A glutamate, the only charged residue in the site, lay amid the largely nonpolar helices and strand that a nanobody was modelled to cover on a bacterial EthD family reductase. All structures and effects on binding described here came from prediction, not from laboratory tests.

Target sequence: MIKVSVLYPKGENITFDTDYYCNKHIPLAKARFGSTCKKVEVEAGIGEEAPYIAVGNLYFESVEAFQFAFAQHEAELMGDVVNYTNATPVVQMSKVLIS

Starting nanobody: QVQLVESGGGLVQPGGSLRLSCAASGIISDTSSVGWYRQAPGKQRELVARSTITGRLLYADSVKGRFTISRDNDKSTVYLQMNSLKPEDTAVYYCNIFNYDEERGVYIFSWGQGTQVTVSS

In silico complex, binder last:
Amino acid sequence: MIKVSVLYPKGENITFDTDYYCNKHIPLAKARFGSTCKKVEVEAGIGEEAPYIAVGNLYFESVEAFQFAFAQHEAELMGDVVNYTNATPVVQMSKVLIS
Amino acid sequence: QVQLVESGGGLVQPGGSLRLSCAASGIISDTSSVGWYRQAPGKQRELVARSTITGRLLYADSVKGRFTISRDNDKSTVYLQMNSLKPEDTAVYYCNIFNYDEERGVYIFSWGQGTQVTVSS
């Protein structure tokens, strides 16, 4: 099990439309990935000093399962980012050790 | 962090050609995904062309056969060759990259600032 963490940094004039992300973008990603994406979590940063406005976590069986699914849908998913944020997201892939 | 600068836009007559370039400030891995999107006034940003992280080439139906995406990773540059241009191709064109940053150990998803393409007689 691996986790794909999409991290949206805070910054000057950086905005994030939480309603769009939760009600439009994430449902789109789930619909496209289908059962390949095992779990989704959306997190909002707590406090003014949190380094990230929001974090989206998507879970896959393997890095290869993510890469194959992402390649099929990346054009649409990446194109939708401008509709909810002007942040430059950072993406980390992690092995889930305890869950 | 990779910075992206698009160039090569301009005013062109219908039926003309343009070649857009997107210069990246850092190394682009062979497995990075790169793409071009466009946004006309009052419309949402839409896909034009993309080379995916598996190397698959995708084109919007409206540009198939007329536009070609390519890249030169040694020069850290992405290209869009646009032929047989039509007035409906008028938009700001944006470069996008999903690339592994070895220093930070993460992928970076970046947009350029855009270059204007205007197709008008």
């Amino acid at each position: 099990m691996i986790k794909v963490s999409v991290l949206y940094p805070k910054g000057e004039n950086i905005t994030f439309d939480t309603d769009y992300y939760c009600n439009k973008h994430i449902p789109l990603a789930k619909a496209r990935f289908g059962s390949t994406c095992k779990k989704v979590e959306v997190e909002a940063g707590i406090g003014e000093e949190a380094p990230y406005i929001a974090v989206g976590n998507l879970y896959f069986e393997s890095v290869e399962a993510f890469q194959f699914a992402f390649a099929q849908h990346e054009a649409e998913l990446m194109g939708d980012v401008v509709n909810y944020t002007n942040a430059t997201p950072v993406v980390q892939m992690s092995k889930v050790l305890i869950s | 962090q990779v910075q992206l600068v698009e160039s090569g836009g301009g005013l062109v007559q219908p039926g003309g050609s343009l070649r857009l370039s997107c210069a990246a400030s850092g190394i682009i891995s062979d497995t990075s995904s790169v793409g071009w999107y466009r946004q006309a006034p009052g419309k949402q940003r839409e896909l034009v062309a993309r080379s995916t992280i598996t190397g698959r080439l995708l084109y919007a139906d409206s540009v198939k056969g007329r536009f070609t995406i390519s890249r030169d990773n040694d020069k850290s540059t992405v290209y869009l060759q646009m032929n047989s241009l039509k007035p409906e191709d008028t938009a700001v064109y944006y470069c996008n990259i999903f690339n592994y940053d070895e220093e930070r150990g993460v992928y970076i998803f970046s947009w350029g600032q855009g270059t204007q393409v205007t197709v008008s007689s």

Numbering ran sequentially along each chain, without an antibody scheme. In the starting model, binder S33, R50 and the I53 backbone converged on that glutamate, target E74. CDR2 and framework residues covered the helices, while CDR3 made backbone hydrogen bonds with target P89 and V91. Each mutant was built on the running best and replaced it only if ranked higher.

## Mutant I53L

I53L was predicted to destabilize binding. In CDR2, isoleucine had touched target Q67, F70 and A71; leucine kept only F70 and the backbone hydrogen bond to E74. Although binder Y107 gained packing against target V91, moving the side-chain branch apparently spoiled the fit to the helix.

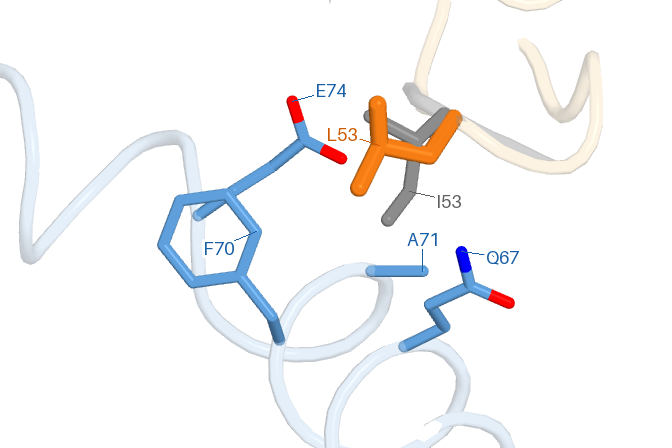
I53L is shown with the old side chain gray, the new one orange, and target Q67, F70, A71 and E74 blue. Each close-up shows one of several predicted models, with close polar atoms joined by dashes; a bond that most other predictions lack is treated as absent in the text.

## Mutant S33V

Against the running best, S33V ranked far worse. The CDR1 serine had hydrogen-bonded to target E74, and the mutant could not be placed reliably. Valine lacks a hydroxyl, so it probably deprived the carboxylate of a partner.

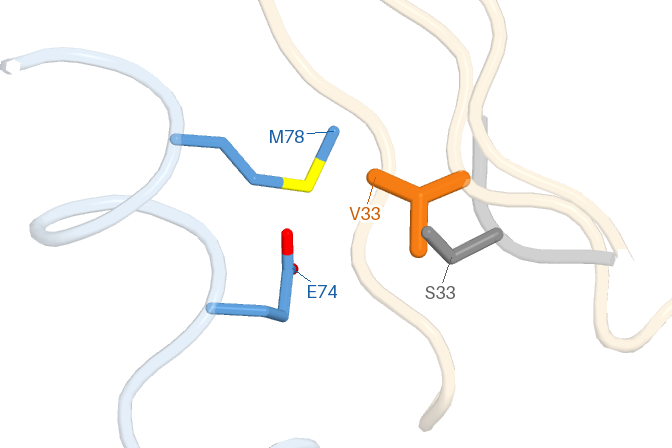
S33V is shown beside target E74 and M78.

## Mutant N96R

What N96R produced was far weaker predicted binding. The CDR3 asparagine had only grazed target M78, and no dependable binding mode emerged with arginine. A long, charged side chain may have been hard to accommodate there.

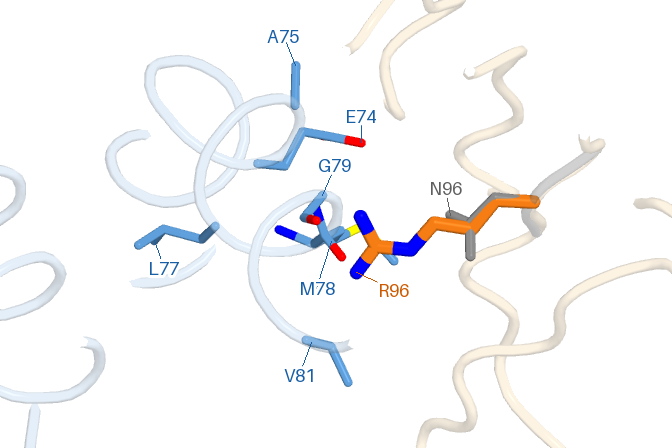
N96R is laid onto the earlier design's pose, near target E74, A75, L77, M78, G79 and V81.

## Mutant R56D+F98V

R56D+F98V was computed to be strongly destabilizing for binding. R56 in CDR2 had hydrogen-bonded to target Q72, and F98 in CDR3 had rested against target F70, M78 and V91. The mutant's placement was uncertain, and the charge reversal, the smaller hydrophobe or both could have been responsible.

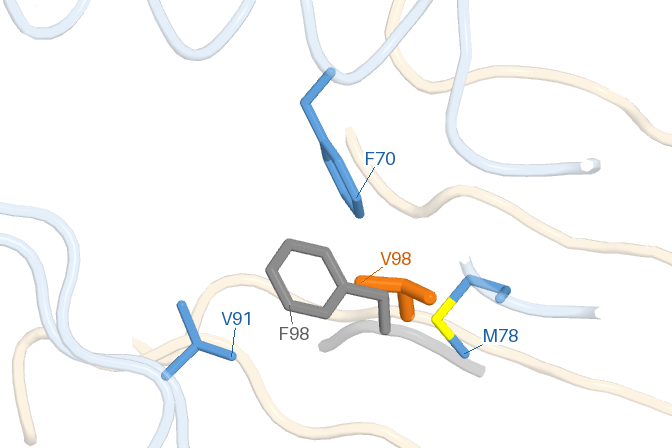
F98V is shown with target F70, M78 and V91.

## Mutant L58E

L58E ranked better than the running best and was carried forward. Both side chains at this CDR2 position merely brushed target A75, but binder R56 gained a hydrogen bond to the backbone of target A71. Any benefit was therefore probably indirect.

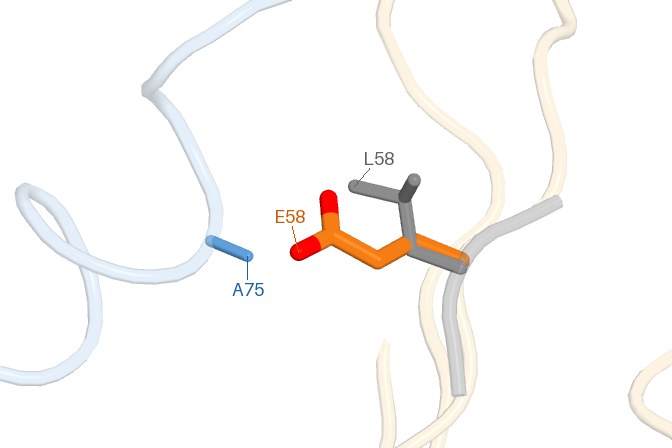
L58E is shown beside target A75.

## Mutant I53Y

I53Y produced much weaker modelled binding. Tyrosine added a hydrogen bond to the target Q67 backbone but gave up F70, and binder T52 and T54 both lost target A71. The large ring seemingly disturbed CDR2 packing, outweighing a new contact between binder Y107 and target V91.

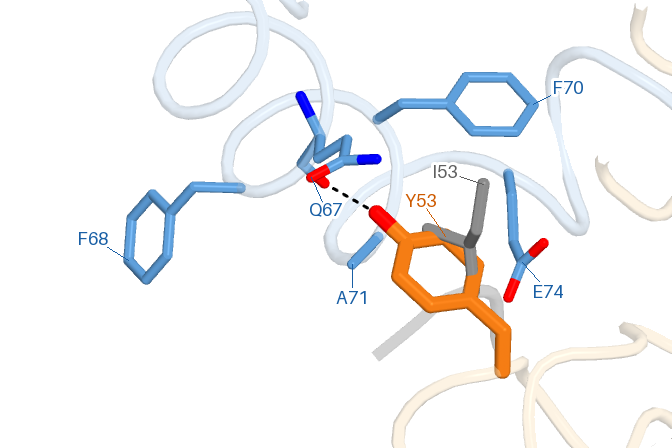
I53Y is shown among target Q67, F68, F70, A71 and E74.

## Mutant T31S+T54L

T31S+T54L was predicted to stabilize binding, and both substitutions were retained. Position 31 in CDR1 had no consistent target contact before or after. In CDR2, threonine had reached only target A71, whereas leucine also covered Q67 and F68, although binder R56 lost its bond to A71. The broader nonpolar contact was a plausible cause, but neither substitution was tested alone.

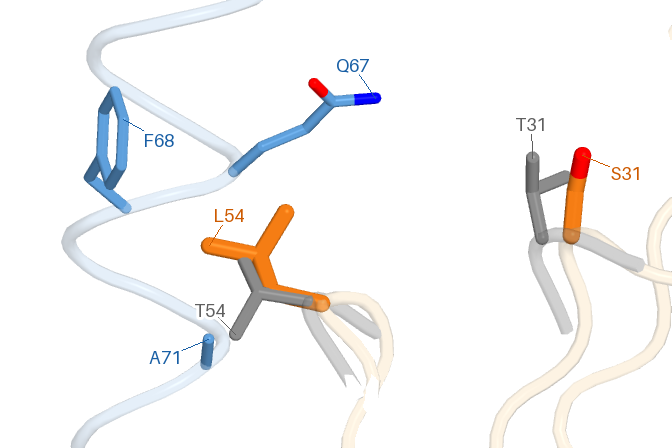
T31S+T54L is shown with target Q67, F68 and A71.

## Mutant V106L

Compared with the running best, V106L fared far worse. The CDR3 valine had lain along target V90, V91 and Q92, and leucine lost V91. A compact, beta-branched residue perhaps suited this strand better.

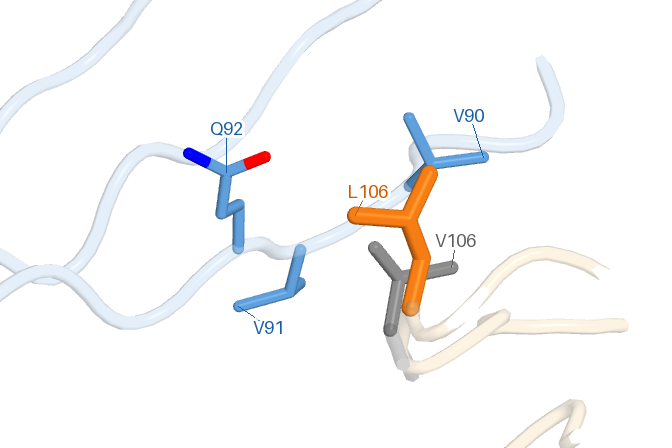
V106L is shown against target V90, V91 and Q92.

## Mutant L54W

What L54W yielded was far weaker predicted binding. Tryptophan kept target Q67 but lost F68 and A71, while binder T52 lost target A71 and binder I53 lost target F70. The indole was probably too bulky to settle where leucine had.

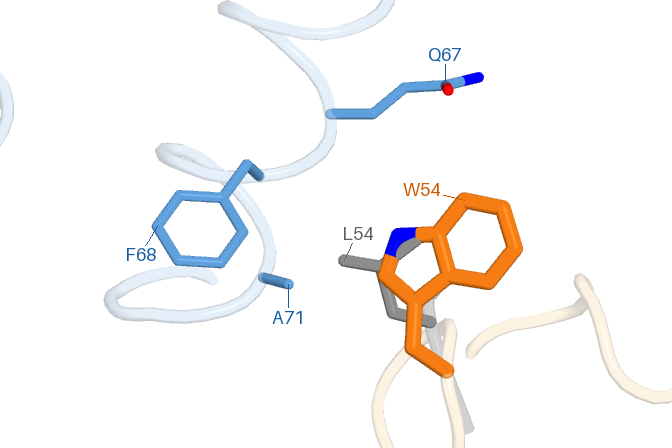
L54W is shown beside target Q67, F68 and A71.

## Mutant F98L

The computed verdict on F98L was that it destabilized binding. Leucine retained target F70 and M78 but no longer reached V91. Binder I53, L54 and V106 also lost target A71, F68 and V91, respectively, suggesting that the phenyl ring, by spanning helix and strand, helped seat both loops.

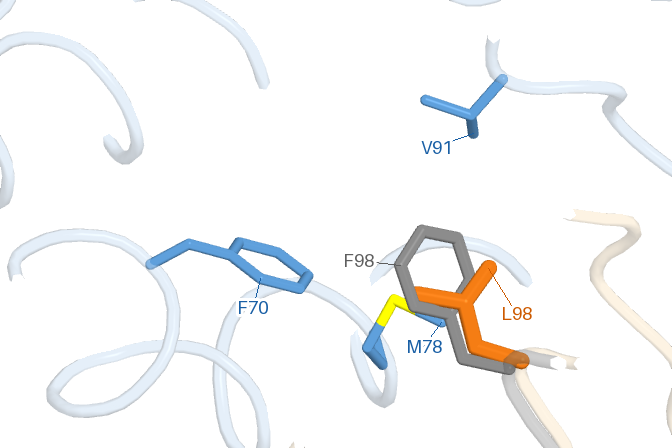
F98L is shown with target F70, M78 and V91.

## Mutant S33H+F109M

S33H+F109M ranked below the running best. Histidine preserved the hydrogen bond to target E74 and added packing against E74 and A75, while methionine in CDR3 exchanged target V81 for T88. The nanobody shifted: CDR2 gained contacts with target E74 and A75, but framework Y37 lost G79 and its bond to A75, and framework R45 lost V82. Those losses may have explained the decline, which could not be assigned to either substitution.

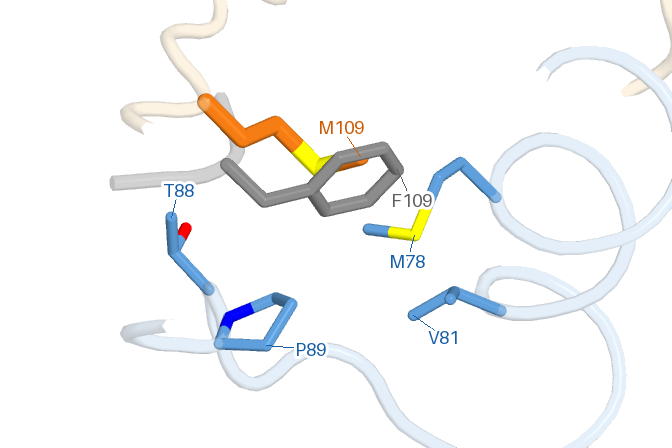
F109M is shown among target M78, V81, T88 and P89.

## Mutant L54N+F98Y

L54N+F98Y gave much weaker modelled binding. Asparagine lost target Q67 and F68 and scarcely reached A71, while tyrosine lost target M78. Binder T52, I53 and V106 also shed contacts, although framework W111 gained target V82. Both substitutions put polar groups against nonpolar surface, so either could have been costly.

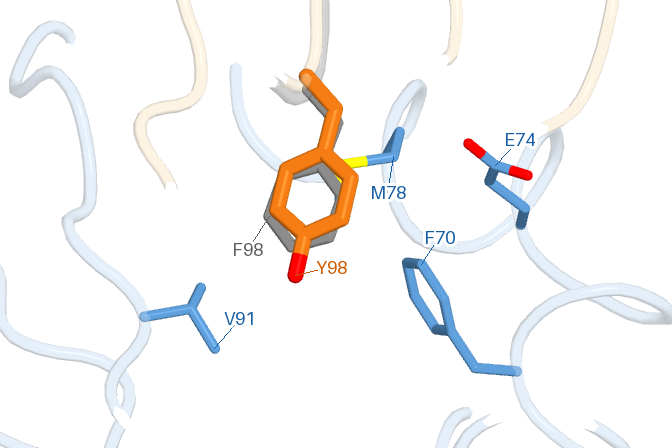
F98Y is shown with target F70, E74, M78 and V91.

## Mutant N96V+Y107L

N96V+Y107L was predicted to destabilize binding severely. In CDR3, N96 had lightly touched target M78, while Y107 had leaned on target M93 and paired with the V91 backbone. No trustworthy complex was obtained, so lost aromatic packing remained only one possible explanation.

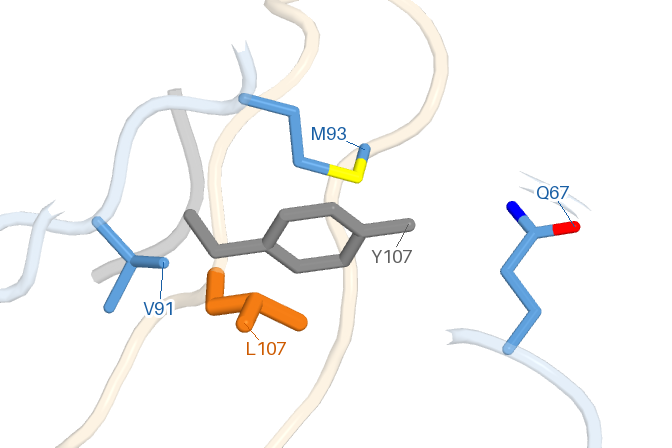
Y107L is shown near target Q67, V91 and M93.

## Mutant T52Q

Set against the running best, T52Q ranked far worse. Glutamine kept target E74 but lost A71, and neighbouring binder I53 lost target F70, A71 and its backbone bond to E74. The longer side chain probably pushed CDR2 off the helix, which a new contact between binder W111 and target V82 did not offset.

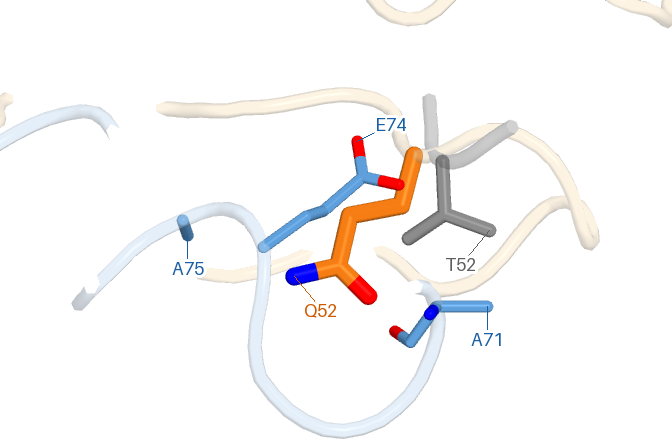
T52Q is shown beside target A71, E74 and A75.

## Mutant S51R

S51R left predicted binding essentially unaltered and was not kept. The CDR2 serine had only skimmed target E74, and arginine made no persistent target contact, consistent with a side chain directed away from the interface.

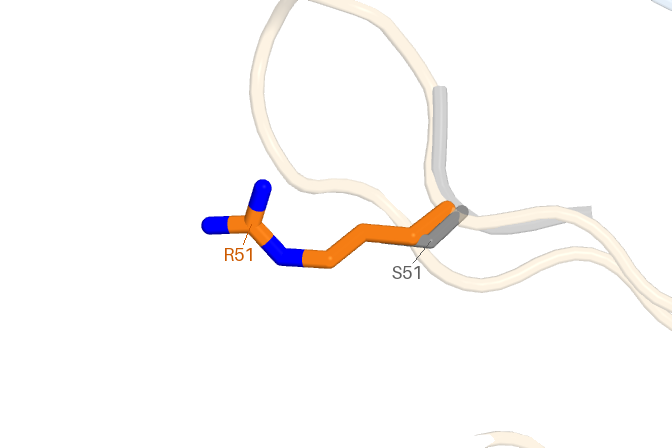
S51R is shown with no target residue close enough to be drawn.

## Mutant F109L

F109L was computed to stabilize binding and became the running best. Leucine preserved phenylalanine's packing against target M78, V81 and P89, as well as the backbone bond to P89. In the framework, Q1 gained packing and a hydrogen bond with target T88, and W111 reached target V82. The smaller side chain may have let these residues approach.

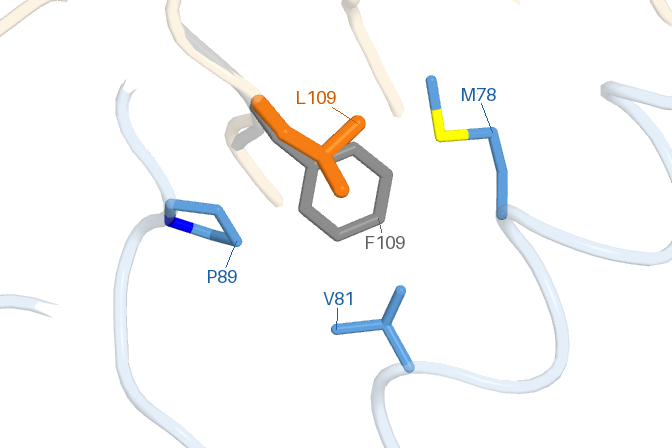
F109L is shown against target M78, V81 and P89.

## The resulting interface

The best design overall carried T31S+T54L+L58E+F109L and ranked far above the start, with a confidently predicted interface.

Final nanobody: QVQLVESGGGLVQPGGSLRLSCAASGIISDSSSVGWYRQAPGKQRELVARSTILGRLEYADSVKGRFTISRDNDKSTVYLQMNSLKPEDTAVYYCNIFNYDEERGVYILSWGQGTQVTVSS

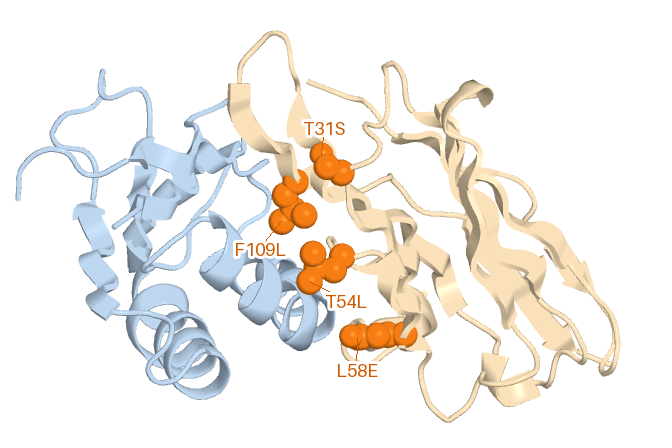
The final complex is shown with the target pale blue, the binder pale orange and the substituted side chains as orange spheres.

The predictions favored a binder that met target E74 with polar partners and surrounded it with closely fitted packing. Binder S33 supplied a small hydrogen-bonding side chain, R50 a salt bridge and I53 a backbone bond. Along the helix, the preferred binder residues were a compact T52, a beta-branched I53 and a medium-sized aliphatic L54, with glutamate at peripheral position 58. In CDR3, the best model had phenylalanine at 98, valine at 106 and leucine at 109, with the Y107 and L109 backbones bonded to target V91 and P89. Framework Q1, Y37, R45, L47 and W111 completed the surface.

The predictions disfavored valine at binder position 33, arginine at 96, leucine at 53 or 98, and the larger side chains tried at 52, 53 and 106. At 54, they favored enough nonpolar bulk to cover target Q67, F68 and A71, but not as much as tryptophan.